# An antibody Fv against a helix and loop of a Pseudomonas TetR family regulator

A glutamate stands out from one helix of this target, a TetR family transcriptional regulator from Pseudomonas, with nonpolar side chains and an aspartate for neighbours. Every structure and binding outcome here comes from a model's prediction, and none has been measured in an assay.

Target sequence: MRDKATALRNQMVDVMERFANENPGIPAQVLMAGLGELVVQFSVSQVGPGMTIRFLDDLREAVQRLGQAH

Starting Fv: VH: EVQLVESGGGLVQPDGSLRLSCAVSGYRVSDFFVHNWIRQAPGKGLEWVASVDYFGNKYYNPSVKGRITISRDDSKNTFYLQMNSLRAEDTAVYYCARSFKVGRLSTMSVWGQGTLVTVSS VL: DIQLTQSPSSLSASVGDRVTITCRASQSLRDEFNNYLNWYQQKPGKAPKLLIYAASTLRSGVPSRFSGSGSGTDFTLTISSLQPEDFATYYCQQTLTDEHTFGQGTKVEIK

This is the structural model for those sequences.
């Protein structure tokens, strides 16, 4: 399960770069908005808003770990 | 079409100076990519020289630190490598390259064709 | 400072051979998210071309005969059936640190 999630994430990196090449000058915030909307909409549709909020708390914790590594 | 083109190479004397340019087209040099210089001495491997990220942070190979400066000019859609106090060991083909970076995952997926710098004694 | 050591420095092989190239890092290139090792191919007189990133992820458009494996300090690039166009020098690169180190290269020649 974790290995497949990693594979998906890495494939999404290629998609992000290709999208940026097709949209010169696109701000990073637009990419973040599109990805964020996808995650929220998919999660709510699969597990509902309550479990989605818990998932978002896990993401907040991941942001803290990445900030400490830099 | 995304493209990088190096210019400014040539013959230079030891202790001389040279500025390389990488003209960017198909995107803005101010976009959220990392811009890099990589060099390759004749018959040798690739050596990373310098990088500048989206925020303007600059990173240098310790072997060239203090002699080499990377910079970016958004108005000209170009980034540069200023090389000072040149030595014979700096003789190489210099490539510019663009990286897409997500965290520490960084891939140099777009390269120029290189410009030769020769430091002759 | 991270050092990358490739083995072998050069090799000769026939078309159709399975070719294996290794890259050893002086420290682990892994964190909780990725292994931060890329593979590049360079043909004479040309700029390098990205083949594999994150140790094992094949770049779009790269032939499936190329694969990458390994984790931590030991990584492998494999060409399952060598083709004439695979004549090149292959480089590993680490991106764990902002000082993106390359290996010294492995030259692949046809017998």
């Amino acid at each position: 399960m974790r290995d497949k999630a990693t594979a998906l994430r890495n494939q999404m990196v290629d998609v992000m770069e290709r999208f940026a090449n097709e949209n010169p000058g696109i701000p990073a915030q637009v990419l973040m908005a599109g990805l964020g909307e996808l995650v929220v909409q998919f999660s709510v549709s699969q597990v509902g808003p309550g479990m989605t909020i818990r998932f978002l708390d896990d993401l907040r914790e991941a942001v803290q770990r990445l900030g400490q590594a830099h | 079409e995304v493209q990088l083109v190096e210019s400014g190479g040539g013959l230079v004397q030891p202790d001389g100076s040279l500025r390389l340019s990488c003209a960017v087209s198909g995107y803005r040099v101010s976009d959220f990519f990392v811009h890099n210089w990589i060099r390759q001495a004749p018959g040798k491997g690739l050596e990373w020289v310098a990088s500048v990220d989206y925020f303007g942070n600059k990173y240098y190979n310790p072997s060239v630190k203090g002699r080499i400066t990377i910079s970016r000019d958004d108005s000209k859609n170009t980034f540069y490598l200023q090389m000072n106090s040149l030595r014979a060991e700096d003789t190489a083909v210099y490539y510019c390259a663009r990286s897409f970076k997500v965290g520490r995952l960084s891939t140099m997926s777009v390269w120029g064709q290189g410009t030769l710098v020769t430091v002759s004694s | 400072d991270i050092q990358l050591t490739q083995s072998p420095s050069s090799l000769s092989a026939s078309v159709g051979d399975r070719v294996t190239i290794t890259c050893r890092a002086s420290q682990s290139l892994r964190d909780e998210f990725n292994n931060y090792l890329n593979w590049y191919q360079q043909k004479p007189g040309k700029a390098p071309k990205l083949l594999i990133y994150a140790a094992s992820t094949l770049r779009s458009g790269v032939p499936s005969r190329f694969s990458g494996s390994g984790s931590g300090t030991d990584f492998t690039l494999t060409i399952s059936s060598l083709q004439p166009e695979d004549f090149a020098t292959y480089y590993c690169q680490q991106t764990l640190t902002d000082e993106h180190t390359f290996g010294q290269g492995t030259k692949v020649e046809i017998k």

Numbering runs sequentially along each chain. Binder residues are marked HC (heavy chain) or LC (light chain), and unmarked residues belong to the target. Each candidate is compared with the parent sequence, the best design up to that point.

That glutamate is Glu17. In the starting model it forms salt bridges with HC Arg98 and LC Arg59, while HC Phe100 lies across Val13, Met16 and Glu17. HC Phe32 reaches toward the loop running from Pro24 to Pro27, and the light chain meets the helix mainly at Arg9, Asn10 and Asp14.

## The edges of the site

HC p.Arg28Phe is a predicted gain for binding. The arginine in CDR-H1 only grazes Gly25, whereas the phenylalanine rests against both Pro24 and Gly25. A proline ring and a glycine backbone offer little to a charge but probably make a good seat for an aromatic face. Although HC Phe32 loses touch with Leu31, this candidate becomes the parent sequence.

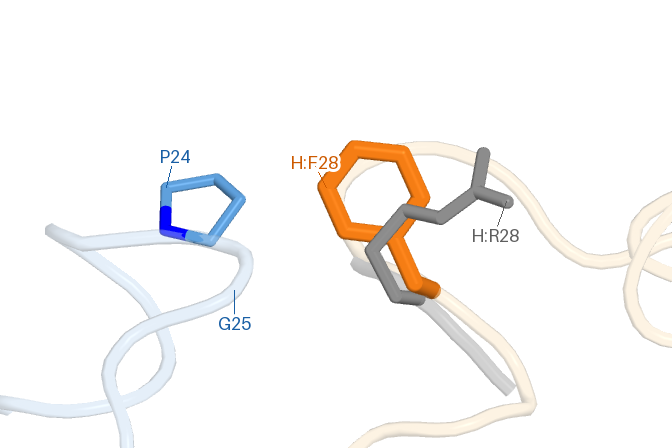
HC p.Arg28Phe beside Pro24 and Gly25, with the old side chain in gray, the new one in orange and target residues in blue. These views use one predicted model apiece and draw its polar contacts as dashes; a bond that most other predictions lack is treated as absent in the text.

Let's talk about LC p.Phe33Tyr. It leaves predicted binding about where it was. Either ring packs against Leu66, and the hydrogen bond to Arg9 comes from this CDR-L1 residue's backbone, so the added hydroxyl has no evident job. HC Phe32 regains Leu31, but the parent sequence stays.

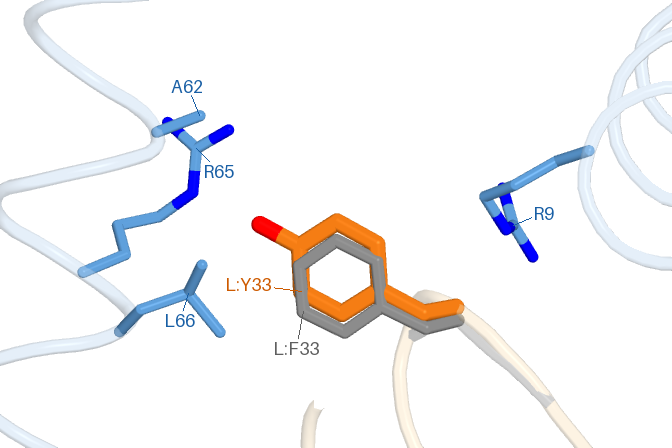
LC p.Phe33Tyr with Arg9, Ala62, Arg65 and Leu66.

## Around Glu17 and Asn21, and across to CDR-L1

Due to HC p.Phe33Tyr and HC p.Arg98Leu, the modelled interaction is severely undermined. HC Phe33 only brushes Ala20, but HC Arg98 pairs with Glu17 and hydrogen-bonds to Asn21, and leucine can do neither. The arginine is the natural suspect, though the model cannot place this candidate reliably enough to show new contacts. Both edits are dropped.

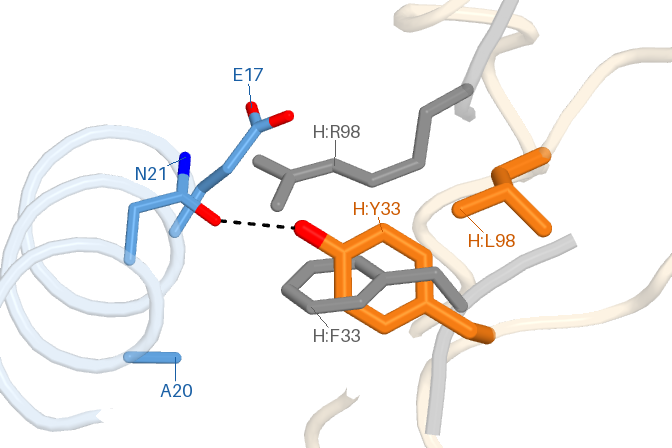
HC p.Phe33Tyr and HC p.Arg98Leu near Glu17, Ala20 and Asn21.

HC p.Arg98Gly with LC p.Glu32Pro makes predicted binding much weaker. Glycine strips away the side chain serving Glu17 and Asn21, while proline removes the LC Glu32 salt bridge to Arg65 and may constrain CDR-L1. Again no trustworthy arrangement emerges, and neither edit is kept.

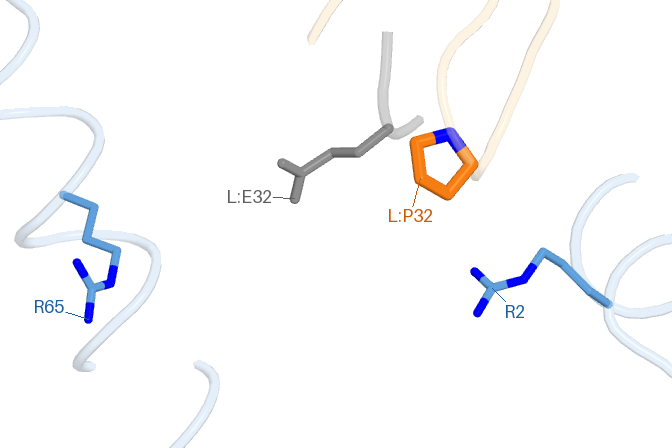
LC p.Glu32Pro near Arg2 and Arg65.

HC p.Arg98Gly with LC p.Phe33Leu is a large loss for computed binding, and is also discarded. Leucine replaces the ring that lay against Leu66, with unknown effect because the docking is uncertain. HC Arg98 is never edited alone, but its removal is common to these heavy losses, so I infer that it anchors the Fv.

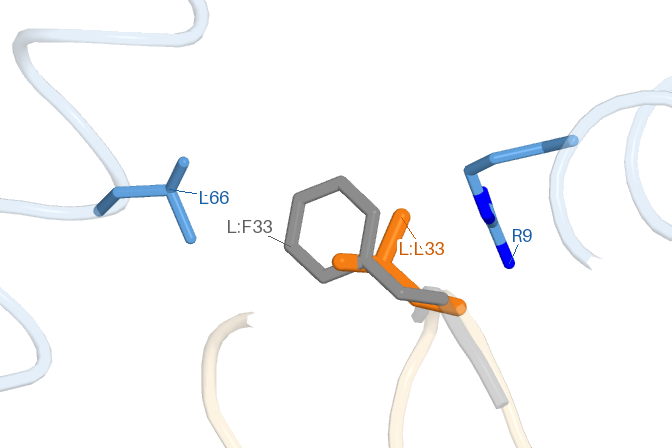
LC p.Phe33Leu near Arg9 and Leu66, with the variant laid onto the earlier design's pose.

## Val13 and the CDR-H1 surface

Let's talk about HC p.Leu105Phe. The model says it hurts binding. The leucine skims Asn10 and Val13, and the ring packs properly on Val13, with HC Phe32 also recovering Leu31. However, LC Asn34 loses its hydrogen bonds to Arg9 and Asn10. The extra bulk may disturb the neighbouring light chain, and the parent keeps its leucine.

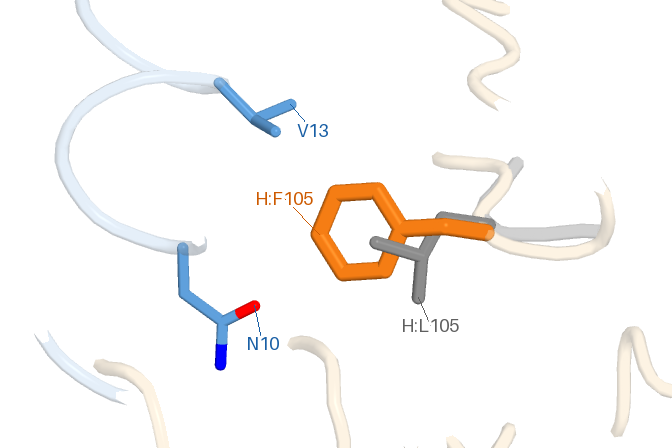
HC p.Leu105Phe beside Asn10 and Val13.

With HC p.Tyr27Val and HC p.Val110Pro, the predicted strength of the interaction is essentially undisturbed. Position 27 trades a glancing contact with Pro24 for packing on Asn21, and position 110 gives up its faint touch on Glu17. HC Phe33 now lies against Glu17, Ala20 and Asn21. In exchange, the HC Asp31 hydrogen bond to the Gly25 backbone, the HC Phe32 contact with Ile26 and the HC Arg98 salt bridge all disappear.

Gains and losses seem to cancel, so the value of HC Arg98 probably goes beyond that salt bridge. The parent is unchanged.

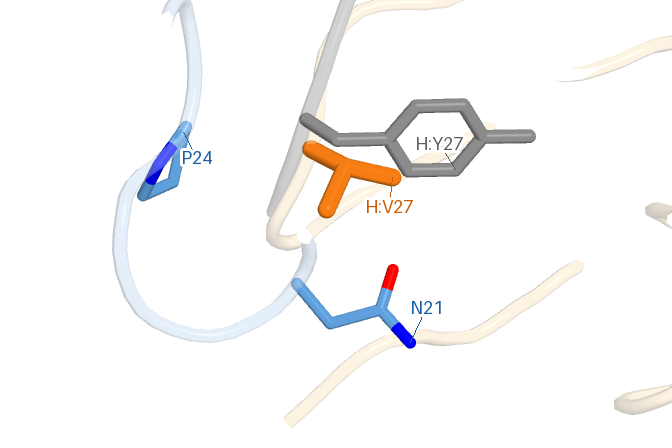
HC p.Tyr27Val near Asn21 and Pro24.

HC p.Phe32Leu with HC p.Phe100Tyr makes modelled binding weaker. HC Phe32 spans Ala20, Ile26, Pro27 and Ala28, whereas leucine scarcely reaches Ala28. Tyrosine at 100 preserves the contacts with Val13, Met16 and Glu17. The vacated nonpolar patch is the visible change, though a cost from the new hydroxyl cannot be excluded. Neither edit goes forward.

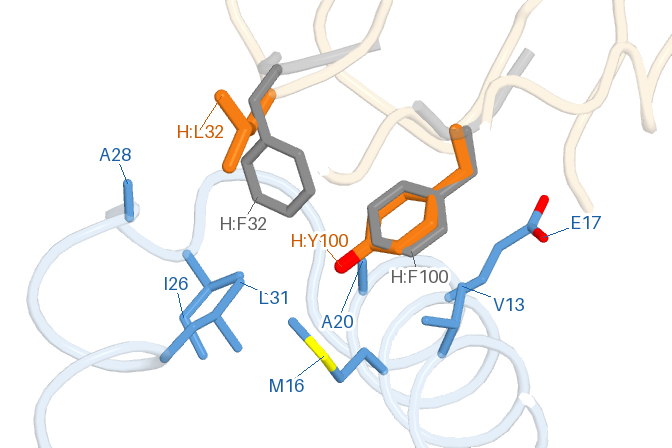
HC p.Phe32Leu and HC p.Phe100Tyr with Val13, Met16, Glu17, Ala20, Ile26, Ala28 and Leu31.

HC p.Phe32Thr with LC p.Phe33Ser is a predicted loss for binding. The short threonine retains only Ala28. The serine gives up Leu66 and the backbone bond to Arg9, instead touching Arg2 and hydrogen-bonding to Thr6. The LC Glu32 bridge to Arg65 and the LC Asn34 bond to Asn10 also go. Small polar groups seem poor substitutes for these rings, though the blame cannot be divided, and the pair is set aside.

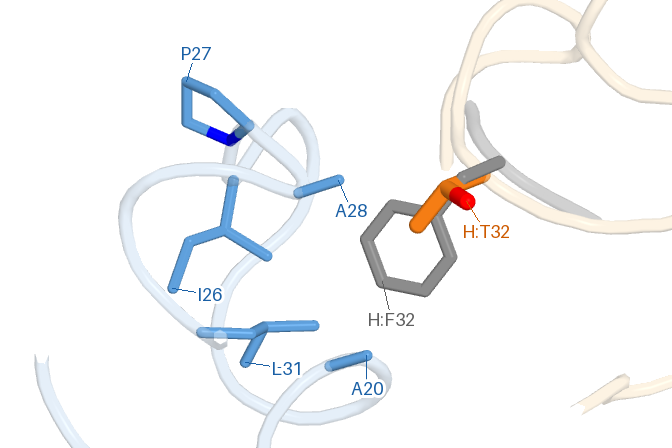
HC p.Phe32Thr against Ala20, Ile26, Pro27, Ala28 and Leu31.

## Asp14, Glu17 and the light-chain contacts

Let's talk about HC p.Thr107Arg with LC p.Asn34Gly. Together they are predicted to help binding. The threonine in CDR-H3 hardly reaches Glu17, but arginine lies along Val13 and Asp14 and forms salt bridges with both Asp14 and Glu17. These carboxylates sit about a helical turn apart, a spacing that suits one guanidinium group.

LC Arg59 loses its bridges to the same acids, and the glycine surrenders the hydrogen bonds to Arg9 and Asn10. A better placed positive charge is a plausible explanation, but the edits are not tested separately. Both enter the parent sequence.

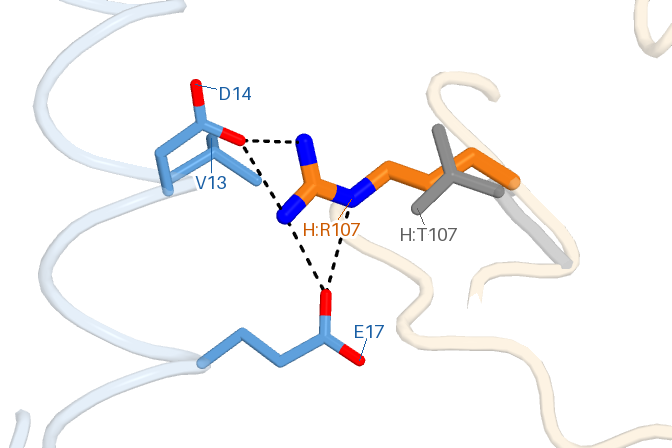
HC p.Thr107Arg with Val13, Asp14 and Glu17.

Due to LC p.Phe33Tyr and LC p.Ser56Asp, the computed interaction is reinforced. Tyrosine repeats the phenylalanine's contacts with Arg9 and Leu66, and aspartate just grazes Asn10 where serine had no lasting contact. Meanwhile LC Glu32 parts from Arg65, and LC Tyr53 from Asp14. These contacts do not explain the gain. The tyrosine was neutral alone, which hints at the aspartate, but that was in a different parent. Both edits are carried forward.

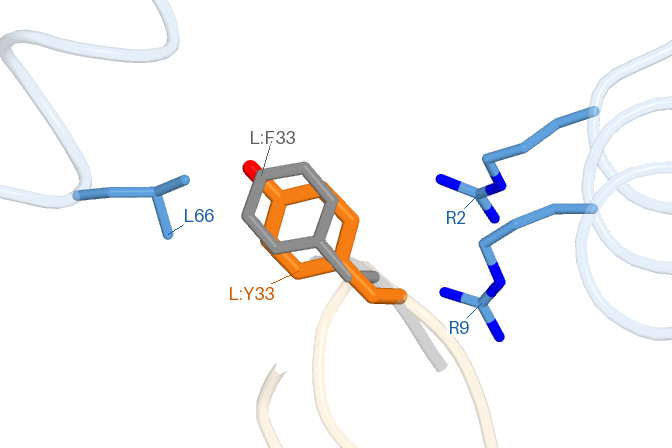
LC p.Phe33Tyr with Arg2, Arg9 and Leu66.

## The nonpolar patches and the CDR-L2 rim

HC p.Phe32Ile with HC p.Leu105Ile makes predicted binding little different. In this parent HC Phe32 covers Ala20, Ile26, Pro27, Ala28 and Leu31, and isoleucine holds only Ala28. At 105, isoleucine keeps Val13 and adds Arg9, and the LC Glu32 bridge to Arg65 returns. Those gains may offset the lost packing, so the ring at 32 is not indispensable in every setting. The parent stands.

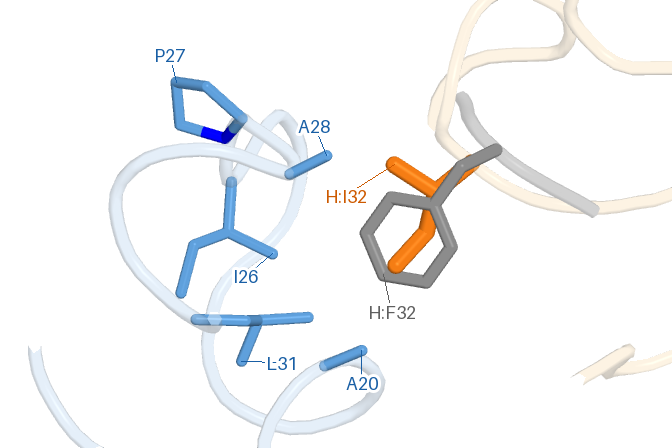
HC p.Phe32Ile against Ala20, Ile26, Pro27, Ala28 and Leu31.

LC p.Thr57Ser is binding-neutral in the model. Serine hydrogen-bonds to Asn10 and packs against it just as threonine does, suggesting that the methyl group contributes little. The parent retains threonine.

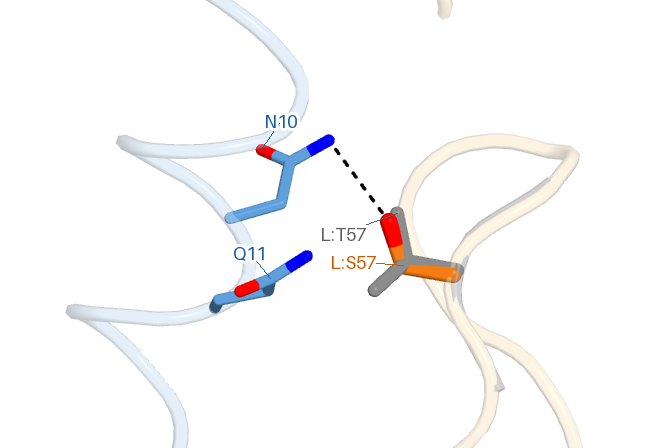
LC p.Thr57Ser beside Asn10 and Gln11.

Let's talk about HC p.Phe28Leu with HC p.Phe32Tyr. The pair is expected to hurt binding. Leucine keeps Gly25 but loses Pro24, and HC Asp31 no longer packs on Gly25. Tyrosine preserves all the contacts at 32, though it brings a hydroxyl into nonpolar surroundings. Either change could be responsible, and neither is adopted.

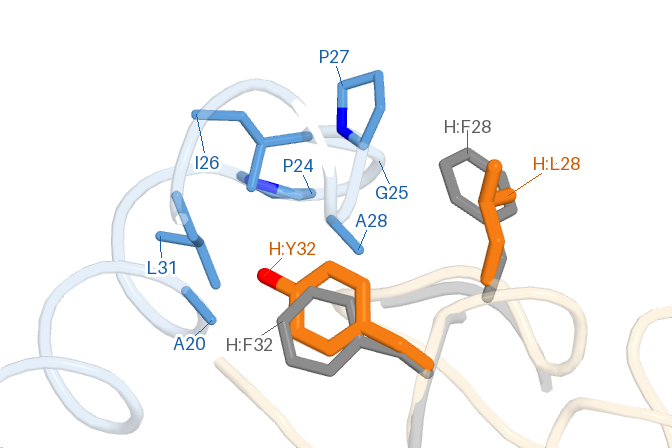
HC p.Phe28Leu and HC p.Phe32Tyr with Ala20, the loop from Pro24 to Pro27, Ala28 and Leu31.

With LC p.Arg59Lys and LC p.Glu99Leu, the modelled strength of the interaction is much the same. LC Arg59 is by now only in passing contact with Asp14. Lysine restores a salt bridge there, and LC Ser60 adds a hydrogen bond, while neither residue at LC 99 engages the target steadily. Perhaps Asp14, already paired with HC Arg107, gains little from further partners. The parent is kept.

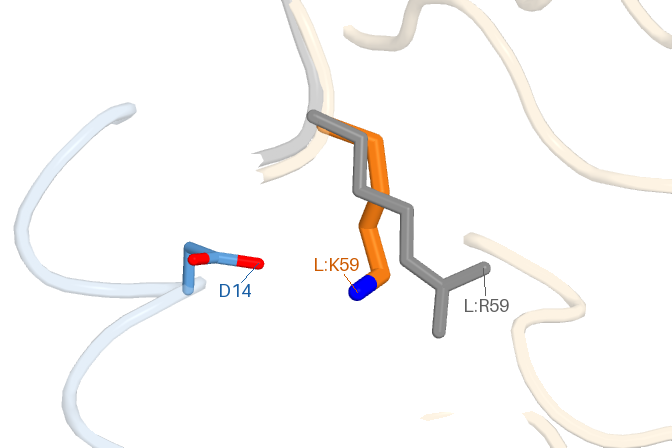
LC p.Arg59Lys beside Asp14.

## The assembled interface

The best design carries HC p.Arg28Phe, HC p.Thr107Arg, LC p.Phe33Tyr, LC p.Asn34Gly and LC p.Ser56Asp. Its predicted binding is far better than that of the starting Fv, with moderate confidence in the modelled interface.

Final Fv: VH: EVQLVESGGGLVQPDGSLRLSCAVSGYFVSDFFVHNWIRQAPGKGLEWVASVDYFGNKYYNPSVKGRITISRDDSKNTFYLQMNSLRAEDTAVYYCARSFKVGRLSRMSVWGQGTLVTVSS VL: DIQLTQSPSSLSASVGDRVTITCRASQSLRDEYGNYLNWYQQKPGKAPKLLIYAADTLRSGVPSRFSGSGSGTDFTLTISSLQPEDFATYYCQQTLTDEHTFGQGTKVEIK

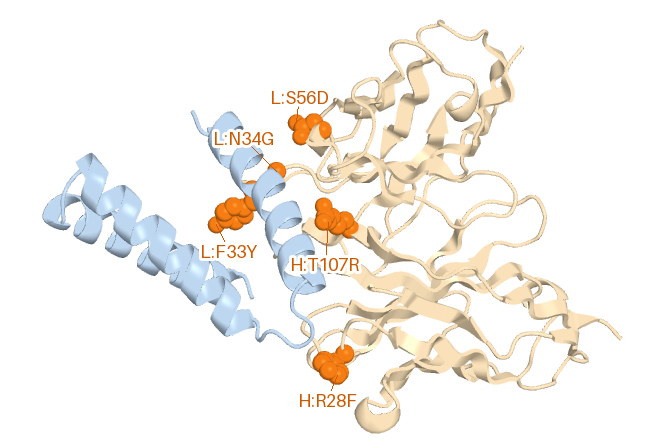
The whole final complex, with the target in pale blue, the binder in pale orange and side chains that differ from the start as orange spheres.

## What this target wants

The predictions favor arginines facing the acidic stretch of the helix: HC Arg98 for Glu17 and Asn21, and HC Arg107 for Asp14 and Glu17. They also favor phenylalanine at HC 28, over Pro24 and Gly25. Phenylalanine remains the best supported choice at HC 32, on the patch from Ala20 to Leu31, and at HC 100, over Val13 and Met16, although the evidence there comes from paired edits.

Near Val13, an aliphatic side chain suits HC 105. On the light chain, either phenylalanine or tyrosine at LC 33 covers Leu66, and a small hydroxyl-bearing residue at LC 57 serves Asn10. LC Gly34 and LC Asp56 arrive in favorable pairs, with their own contributions unresolved.

The predictions argue against removing HC Arg98, putting a bulky ring at HC 105, or shrinking the CDR-H1 phenylalanines without compensation. They show no clear return from more polar contacts to Asp14 once HC Arg107 is in place.